# Designing a nanobody against a DUF7734 protein

The target is a DUF7734 domain-containing protein from an unclassified Synechococcus.

Target sequence: MVSELLDRLEEISRSRPDRVLRLTGDLPGDSGMEPFELLIFRGFSSSVSHPTGFDPDQPALPESARLEAAELLQGPLNPAAEQRLAGPMEPQLLLDPARWG

Starting nanobody, numbered sequentially along the chain: QVQLVESGGGLVQPGRSLRLSCAASGYTISGKFMAWYRQAPGKQRELVASINNGGNTEYADSVKGRFTISRDNGKNTVYLQMNSLKPEDTAVYYCNVNFGLYWGQGTQVTVSS

In silico complex, binder last:
Amino acid sequence: MVSELLDRLEEISRSRPDRVLRLTGDLPGDSGMEPFELLIFRGFSSSVSHPTGFDPDQPALPESARLEAAELLQGPLNPAAEQRLAGPMEPQLLLDPARWG
Amino acid sequence: QVQLVESGGGLVQPGRSLRLSCAASGYTISGKFMAWYRQAPGKQRELVASINNGGNTEYADSVKGRFTISRDNGKNTVYLQMNSLKPEDTAVYYCNVNFGLYWGQGTQVTVSS
């Protein structure tokens, strides 16, 4: 389930304060499927593309979201010199903490 | 075009207060993770305060009890209230959104007698 995957990824992210996790994919919008981009850092999620709910206990993405790729980046982000450390890959692969480097 | 513009810095005596503002344009900050960092000369940029999507805040140990981060979604602005300022608070203060996705240009805070 999307919510379970996000919870587990957030948990790993708490132990890796040097990594930002970037998730991309699609979710249903008013005019059909639309792209989303979600960042996870230090156990927190924040959406680049869509409003994030105010209740931190609620999932950052609906169960209808389709997660397509995950990347690990040096955190915090530096837009002038983003450094991709892993991926793009299937998000489920990052449930293994060893893959976070 | 996304811009974050910090303001409210300046030269103040120890023990005084300043309130920093970070006004966002081209991007809505409601429900986003916002943070203040600072960088003193010759030092690495360090996290000072953050506020998550639900309004929960975190602070560096060196500023707890003295600094307060807050957000006004109606003005698309985040604030840092800095009380009981000390010389070691001297730095350029930067705001960012979404874990460093966008950064402001910074505002100088100098605390000196």
């Amino acid at each position: 389930m999307v919510s379970e995957l996000l919870d587990r990824l957030e948990e790993i992210s708490r132990s890796r304060p040097d990594r930002v996790l970037r998730l991309t994919g699609d979710l249903p919008g008013d005019s059909g499927m639309e792209p989303f981009e979600l960042l996870i850092f230090r156990g927190f999620s924040s959406s680049v593309s869509h409003p994030t709910g105010f209740d931190p206990d609620q999932p950052a993405l609906p169960e209808s979201a389709r997660l397509e790729a995950a990347e690990l980046l040096q955190g915090p982000l530096n837009p002038a010199a983003e450094q991709r450390l892993a991926g793009p890959m299937e998000p489920q692969l990052l449930l293994d903490p060893a893959r976070w480097g | 075009q996304v811009q974050l513009v910090e303001s409210g810095g300046g030269l103040v005596q120890p023990g005084r207060s300043l309130r920093l503002s970070c006004a966002a344009s081209g991007y809505t900050i409601s429900g986003k993770f916002m943070a203040w960092y600072r960088q003193a000369p010759g030092k690495q940029r360090e996290l000072v305060a953050s506020i998550n999507n639900g309004g929960n805040t975190e602070y560096a140990d060196s500023v707890k009890g003295r600094f307060t981060i807050s957000r006004d979604n109606g003005k698309n602005t985040v604030y840092l209230q800095m009380n009981s300022l000390k010389p070691e608070d001297t730095a350029v203060y930067y705001c960012n959104v979404n874990f460093g996705l966008y950064w402001g240009q910074g505002t100088q805070v100098t605390v000196s007698s």

All structures and outcomes here are computed predictions, not laboratory measurements.

## 1. E58Y and N98Q

What do E58Y in CDR2 and N98Q in CDR3 do to the starting template?

Prediction: The candidate scores far below it. In the template, binder Glu58 rests against target Phe44, and binder Asn98 hydrogen-bonds to target Ser46 and the Ser47 backbone. Glutamine may be too long for those bonds, but the candidate has no reliable pose, and either swap could be responsible.

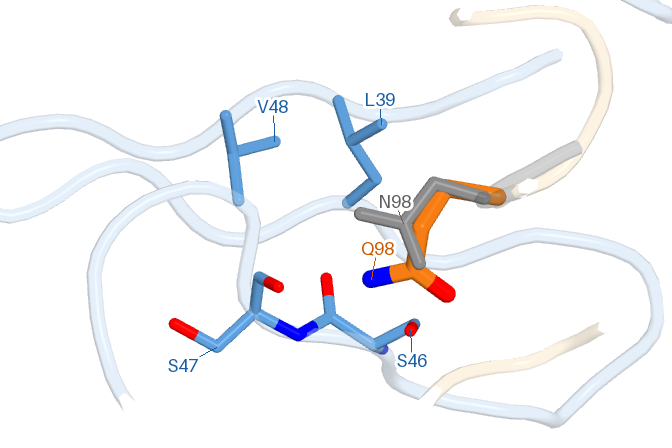
N98Q overlaid on the template's pose, with the old side chain gray, the new one orange, and target residues including Ser46 and Ser47 blue. Each close-up shows one of several predicted models, with close polar atoms joined by dashes; the description keeps to bonds found in a majority of the models.

## 2. S30L and F33Y

How do the CDR1 swaps S30L and F33Y fare?

Prediction: The pair is advantageous and gives a new template. Leu30 packs against target Phe54, which serine only grazed. Tyr33 keeps phenylalanine's contact with target Phe44 and its backbone hydrogen bond to Ser46. Binder Asn53 trades packing against target Thr52 for a hydrogen bond. Covering the hydrophobic Phe54 ring plausibly helps, though neither swap is tested alone.

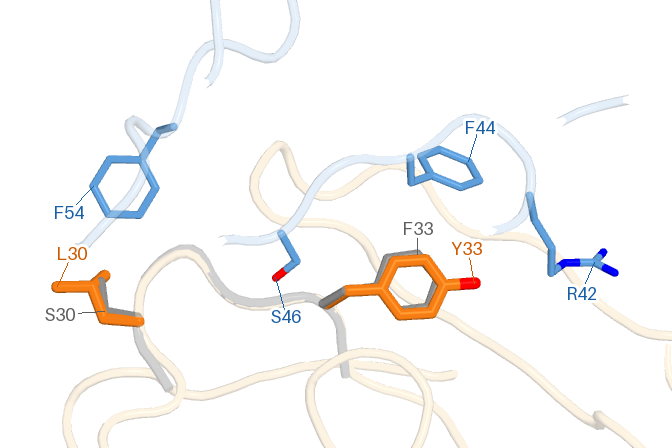
S30L and F33Y with target Phe44, Ser46 and Phe54.

## 3. G31D

What happens when G31D adds a side chain in CDR1?

Prediction: This candidate scores above the template and replaces it. Gly31 offered a backbone hydrogen bond to target Thr52. Asp31 lies against target Pro51 and Phe54 and bonds to the backbone of Thr52 and Gly53. A short polar group seems to suit this loop, even though binder Asn53 loses its bond to target Thr52.

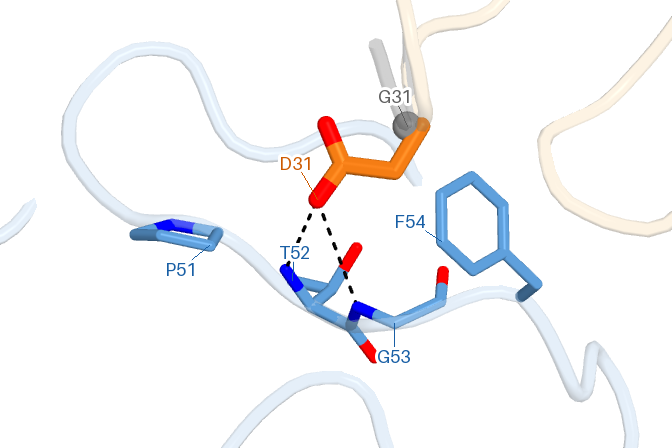
G31D with target Pro51, Thr52, Gly53 and Phe54.

## 4. L30Q and Y33E

How does CDR1 respond to the more polar L30Q and Y33E?

Prediction: The swaps are highly damaging, and the binder cannot be placed with confidence. Leu30 covered target Phe54, while Tyr33 met target Phe44. Glutamine and charged glutamate are probably poorer partners for these rings.

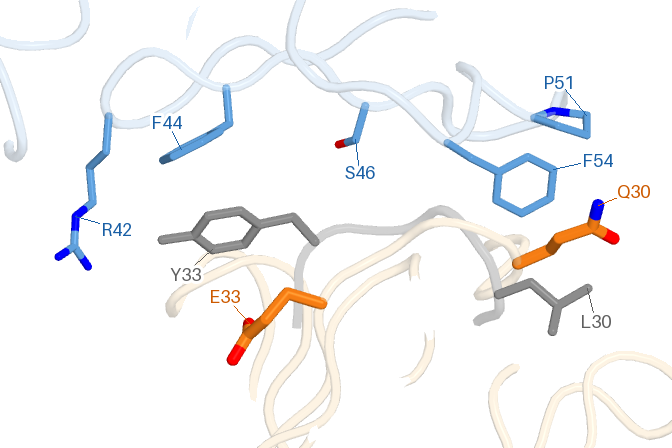
L30Q and Y33E near target Phe44, Ser46 and Phe54.

## 5. N52Y

What is the effect of N52Y in CDR2?

Prediction: It scores far below the template. Binder Tyr52 packs against target Phe44 as asparagine did, so the contacts do not explain the drop.

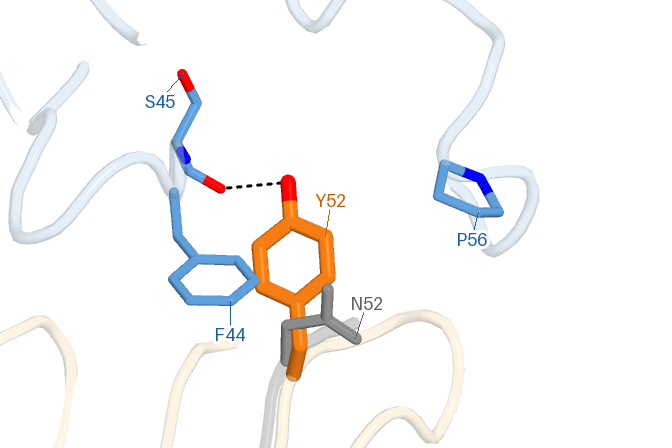
N52Y with target Phe44, Ser45 and Pro56.

## 6. L30M and F99L

What follows from L30M in CDR1 with F99L in CDR3?

Prediction: The combination is severely damaging, leaving no dependable pose. Binder Phe99 nestles among target strand residues Leu39, Ile40, Phe41, Phe44, Ser45 and Ser46, and its backbone bonds to that of Leu77. Leucine may underfill this site, although methionine could also disturb binder position 30's contact with target Phe54.

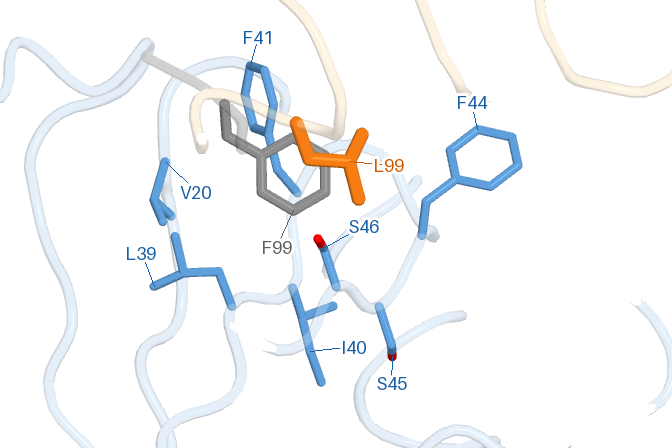
F99L among target Leu39, Ile40, Phe41 and Phe44.

## 7. G54K and F99L

And if F99L comes with G54K in CDR2?

Prediction: This candidate also scores far below the template, and its placement is uncertain. Binder Gly54 only brushed target Phe54 and Pro56, and lysine adds bulk and charge there. The repeated loss of the binder's Phe99 ring is a likely cause, but is not isolated.

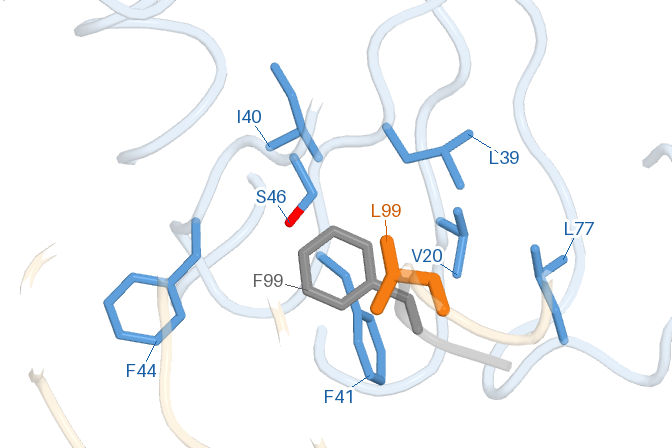
F99L with target Leu39, Phe41, Phe44 and Leu77.

## 8. N98Y and G100W

How does CDR3 take the aromatic swaps N98Y and G100W?

Prediction: Together they are strongly damaging, and no convincing complex emerges. Binder Asn98 bonded to target Ser46, while binder Gly100 skimmed target Leu77, Asn78 and Pro79. Large rings on both sides of binder Phe99 may keep it from seating.

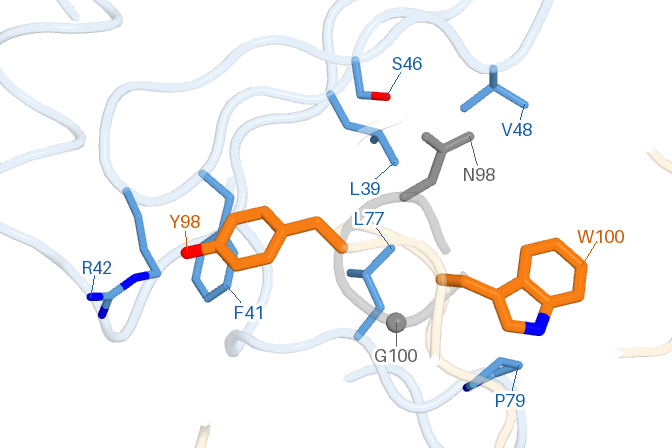
N98Y and G100W overlaid on the template's pose, near target Ser46, Leu77 and Pro79.

## 9. N52Q and F99Q

What about glutamine in CDR2 and CDR3, through N52Q and F99Q?

Prediction: The result scores far below the template and lacks a trustworthy pose. N52Q lengthens a side chain that touched target Phe44. F99Q puts an amide where a ring met target Leu39, Ile40 and Phe41, probably a poor match for such hydrophobic neighbours.

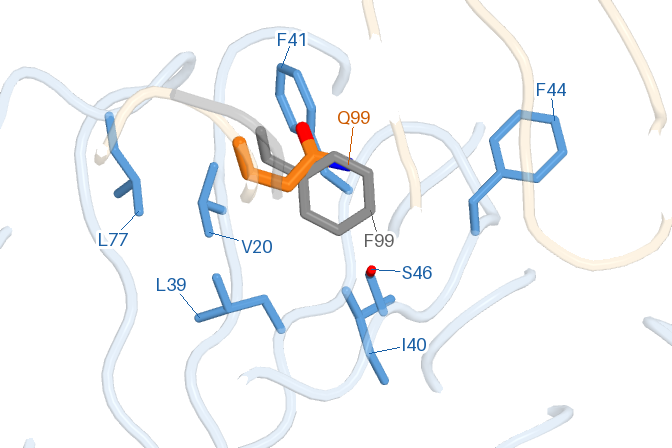
F99Q overlaid on the template's pose, among target Leu39, Ile40, Phe41 and Phe44.

## 10. Y33N and N98D

Where do Y33N in CDR1 and N98D in CDR3 leave the design?

Prediction: It scores far below the template, with its position unresolved. Y33N removes the ring that met target Phe44. Asp98 keeps asparagine's shape but is charged and cannot donate a side-chain hydrogen bond, which may matter at target Ser46.

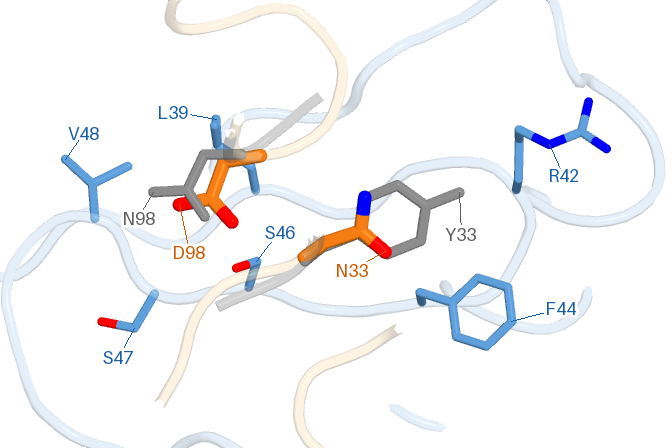
Y33N and N98D overlaid on the template's pose, near target Phe44, Ser46 and Ser47.

## 11. D31Y

What does D31Y do in CDR1?

Prediction: The swap is very damaging. Tyr31 lies against target Thr52, Gly53 and Phe54, but loses aspartate's Pro51 contact and its hydrogen bonds to the loop backbone. Binder Leu30 also stops packing against target Phe54. The ring's bulk apparently cannot make up for these losses.

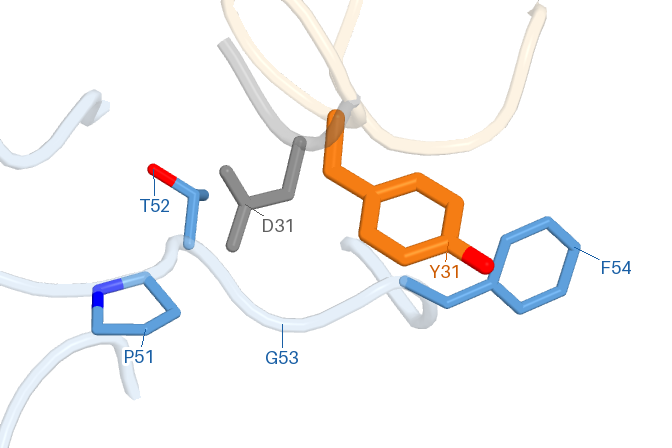
D31Y with target Pro51, Thr52, Gly53 and Phe54.

## 12. F99V and L101I

How do the branched side chains of F99V and L101I fare in CDR3?

Prediction: The candidate scores far below the template, and no pose is credible. Valine is hydrophobic but probably too short to span the target strands as binder Phe99 did. L101I also reshapes a side chain that met target Val48, so the cause may be shared.

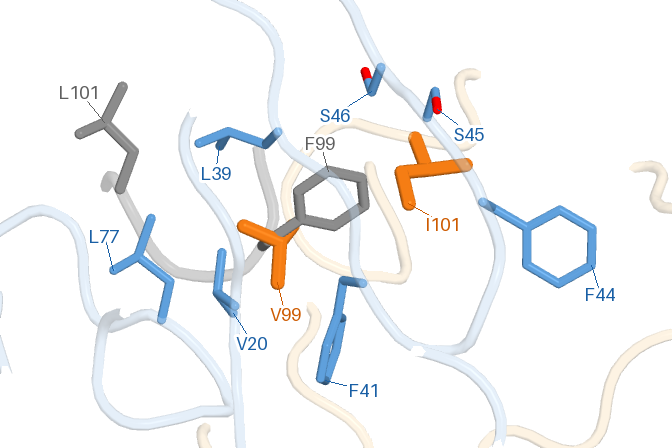
F99V and L101I with target Leu39, Phe41, Phe44 and Leu77.

## 13. G54W and G100F

What if G54W in CDR2 and G100F in CDR3 replace glycines with rings?

Prediction: The pair is heavily damaging and yields no reliable complex. Binder Gly54 lightly touched target Phe54 and Pro56, as binder Gly100 did the target's Leu77 loop. These positions may lack room, or need backbone shapes that glycine adopts easily.

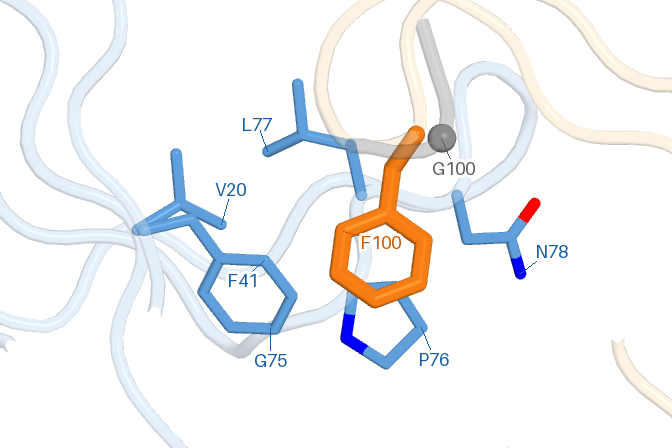
G100F overlaid on the template's pose, near target Pro76, Leu77 and Asn78.

## 14. Y33P and N52Y

What comes of combining Y33P in CDR1 with N52Y in CDR2?

Prediction: The candidate scores above the template and takes its place. Pro33 packs against target Ser46, giving up tyrosine's Phe44 contact and backbone bond to Ser46. Binder Tyr52 keeps its position's contact with target Phe44, which binder Asn56 gains and Glu58 loses. Binder Tyr27 and Asp31 lose bonds to the backbone of target Val48 and Gly53, respectively.

Because N52Y alone is very damaging, its effect depends on position 33. Perhaps two tyrosines crowd each other at target Phe44 and compact proline makes room.

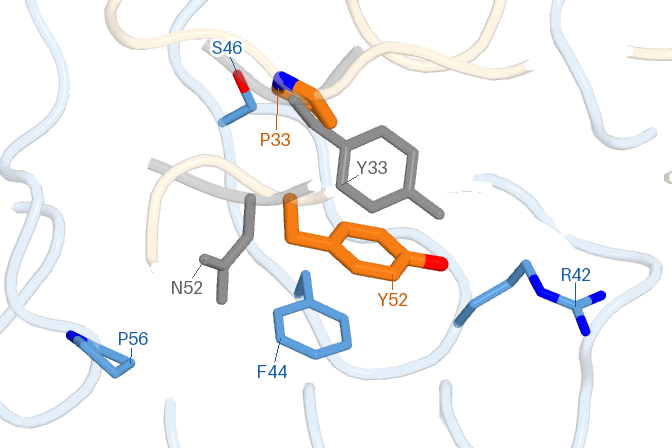
Y33P and N52Y with target Arg42, Phe44, Ser46 and Pro56.

## 15. D31Y and N98L

How does this template take D31Y in CDR1 and N98L in CDR3?

Prediction: The swaps are severely damaging and leave the pose in doubt. Binder Asp31 bonded to the backbone of target Thr52, and binder Asn98 to target Ser46 and the Ser47 backbone. Leucine's side chain cannot hydrogen-bond, but D31Y is already damaging alone in candidate 11, so leucine's share is unknown.

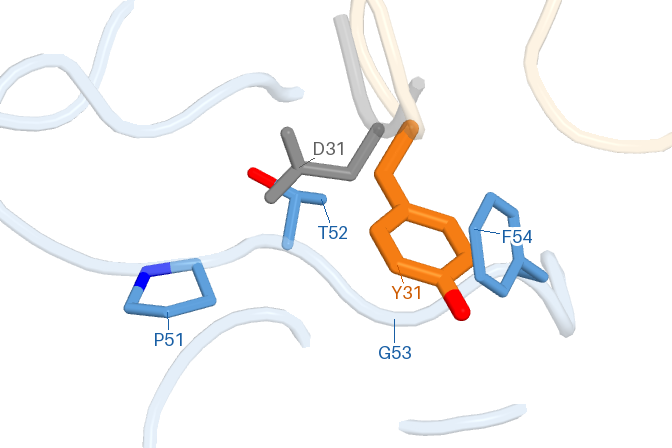
D31Y overlaid on the template's pose, beside target Pro51, Thr52, Gly53 and Phe54.

## 16. L101G

What happens when L101G removes a CDR3 side chain?

Prediction: The candidate scores far below the template and cannot be reliably positioned. Binder Leu101 rested against target Val48. Glycine offers no such hydrophobic surface and may also loosen the loop.

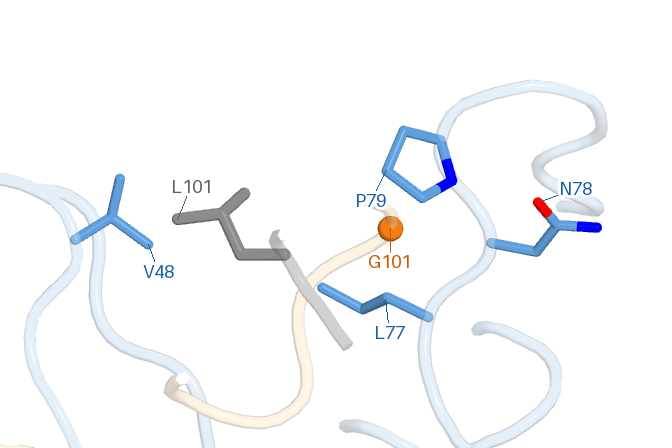
L101G overlaid on the template's pose, near target Val48, Leu77 and Pro79.

## Which design comes out ahead?

Candidate 14 is the best, scoring far above the start with a confidently modelled interface. It carries S30L, G31D, F33P and N52Y.

Final sequence: QVQLVESGGGLVQPGRSLRLSCAASGYTILDKPMAWYRQAPGKQRELVASIYNGGNTEYADSVKGRFTISRDNGKNTVYLQMNSLKPEDTAVYYCNVNFGLYWGQGTQVTVSS

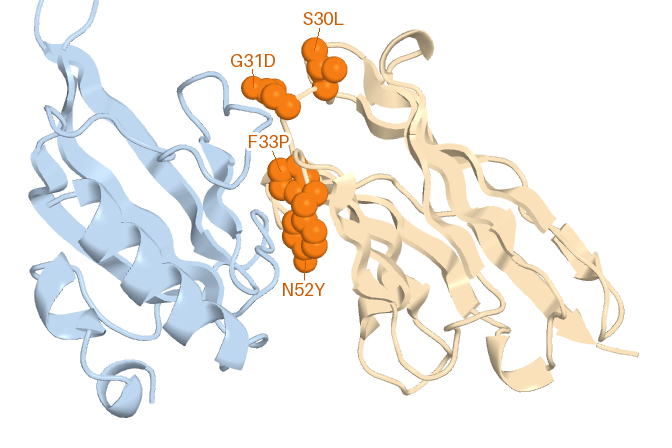
The final complex, with the target pale blue, the binder pale orange, and side chains that differ from the start as orange spheres.

## What does this target want from a binder?

In CDR3, the predictions favor aromatic Phe99 against the target's strands, the Asn98 amide bonding to target Ser46 and Ser47, and hydrophobic Leu101 on target Val48. Of these, only Leu101 is tested alone.

In CDR1, they favor hydrophobic Leu30 on target Phe54 and short, polar Asp31 at the target's Thr52 backbone. Tyr52 in CDR2 is favored on target Phe44 when binder position 33 holds proline rather than tyrosine.

The final model also has binder Lys32 and Asn53 bonding to the target backbone, binder Glu58 in a salt bridge with target Arg42, and framework Tyr37 and Trp103 against target Pro76.

The predictions argue against tyrosine at binder position 31 and glycine at 101. On the weaker evidence of paired swaps, they also discourage replacing Asn98, making position 99 smaller or polar, and adding bulk at the binder's Gly54 or Gly100.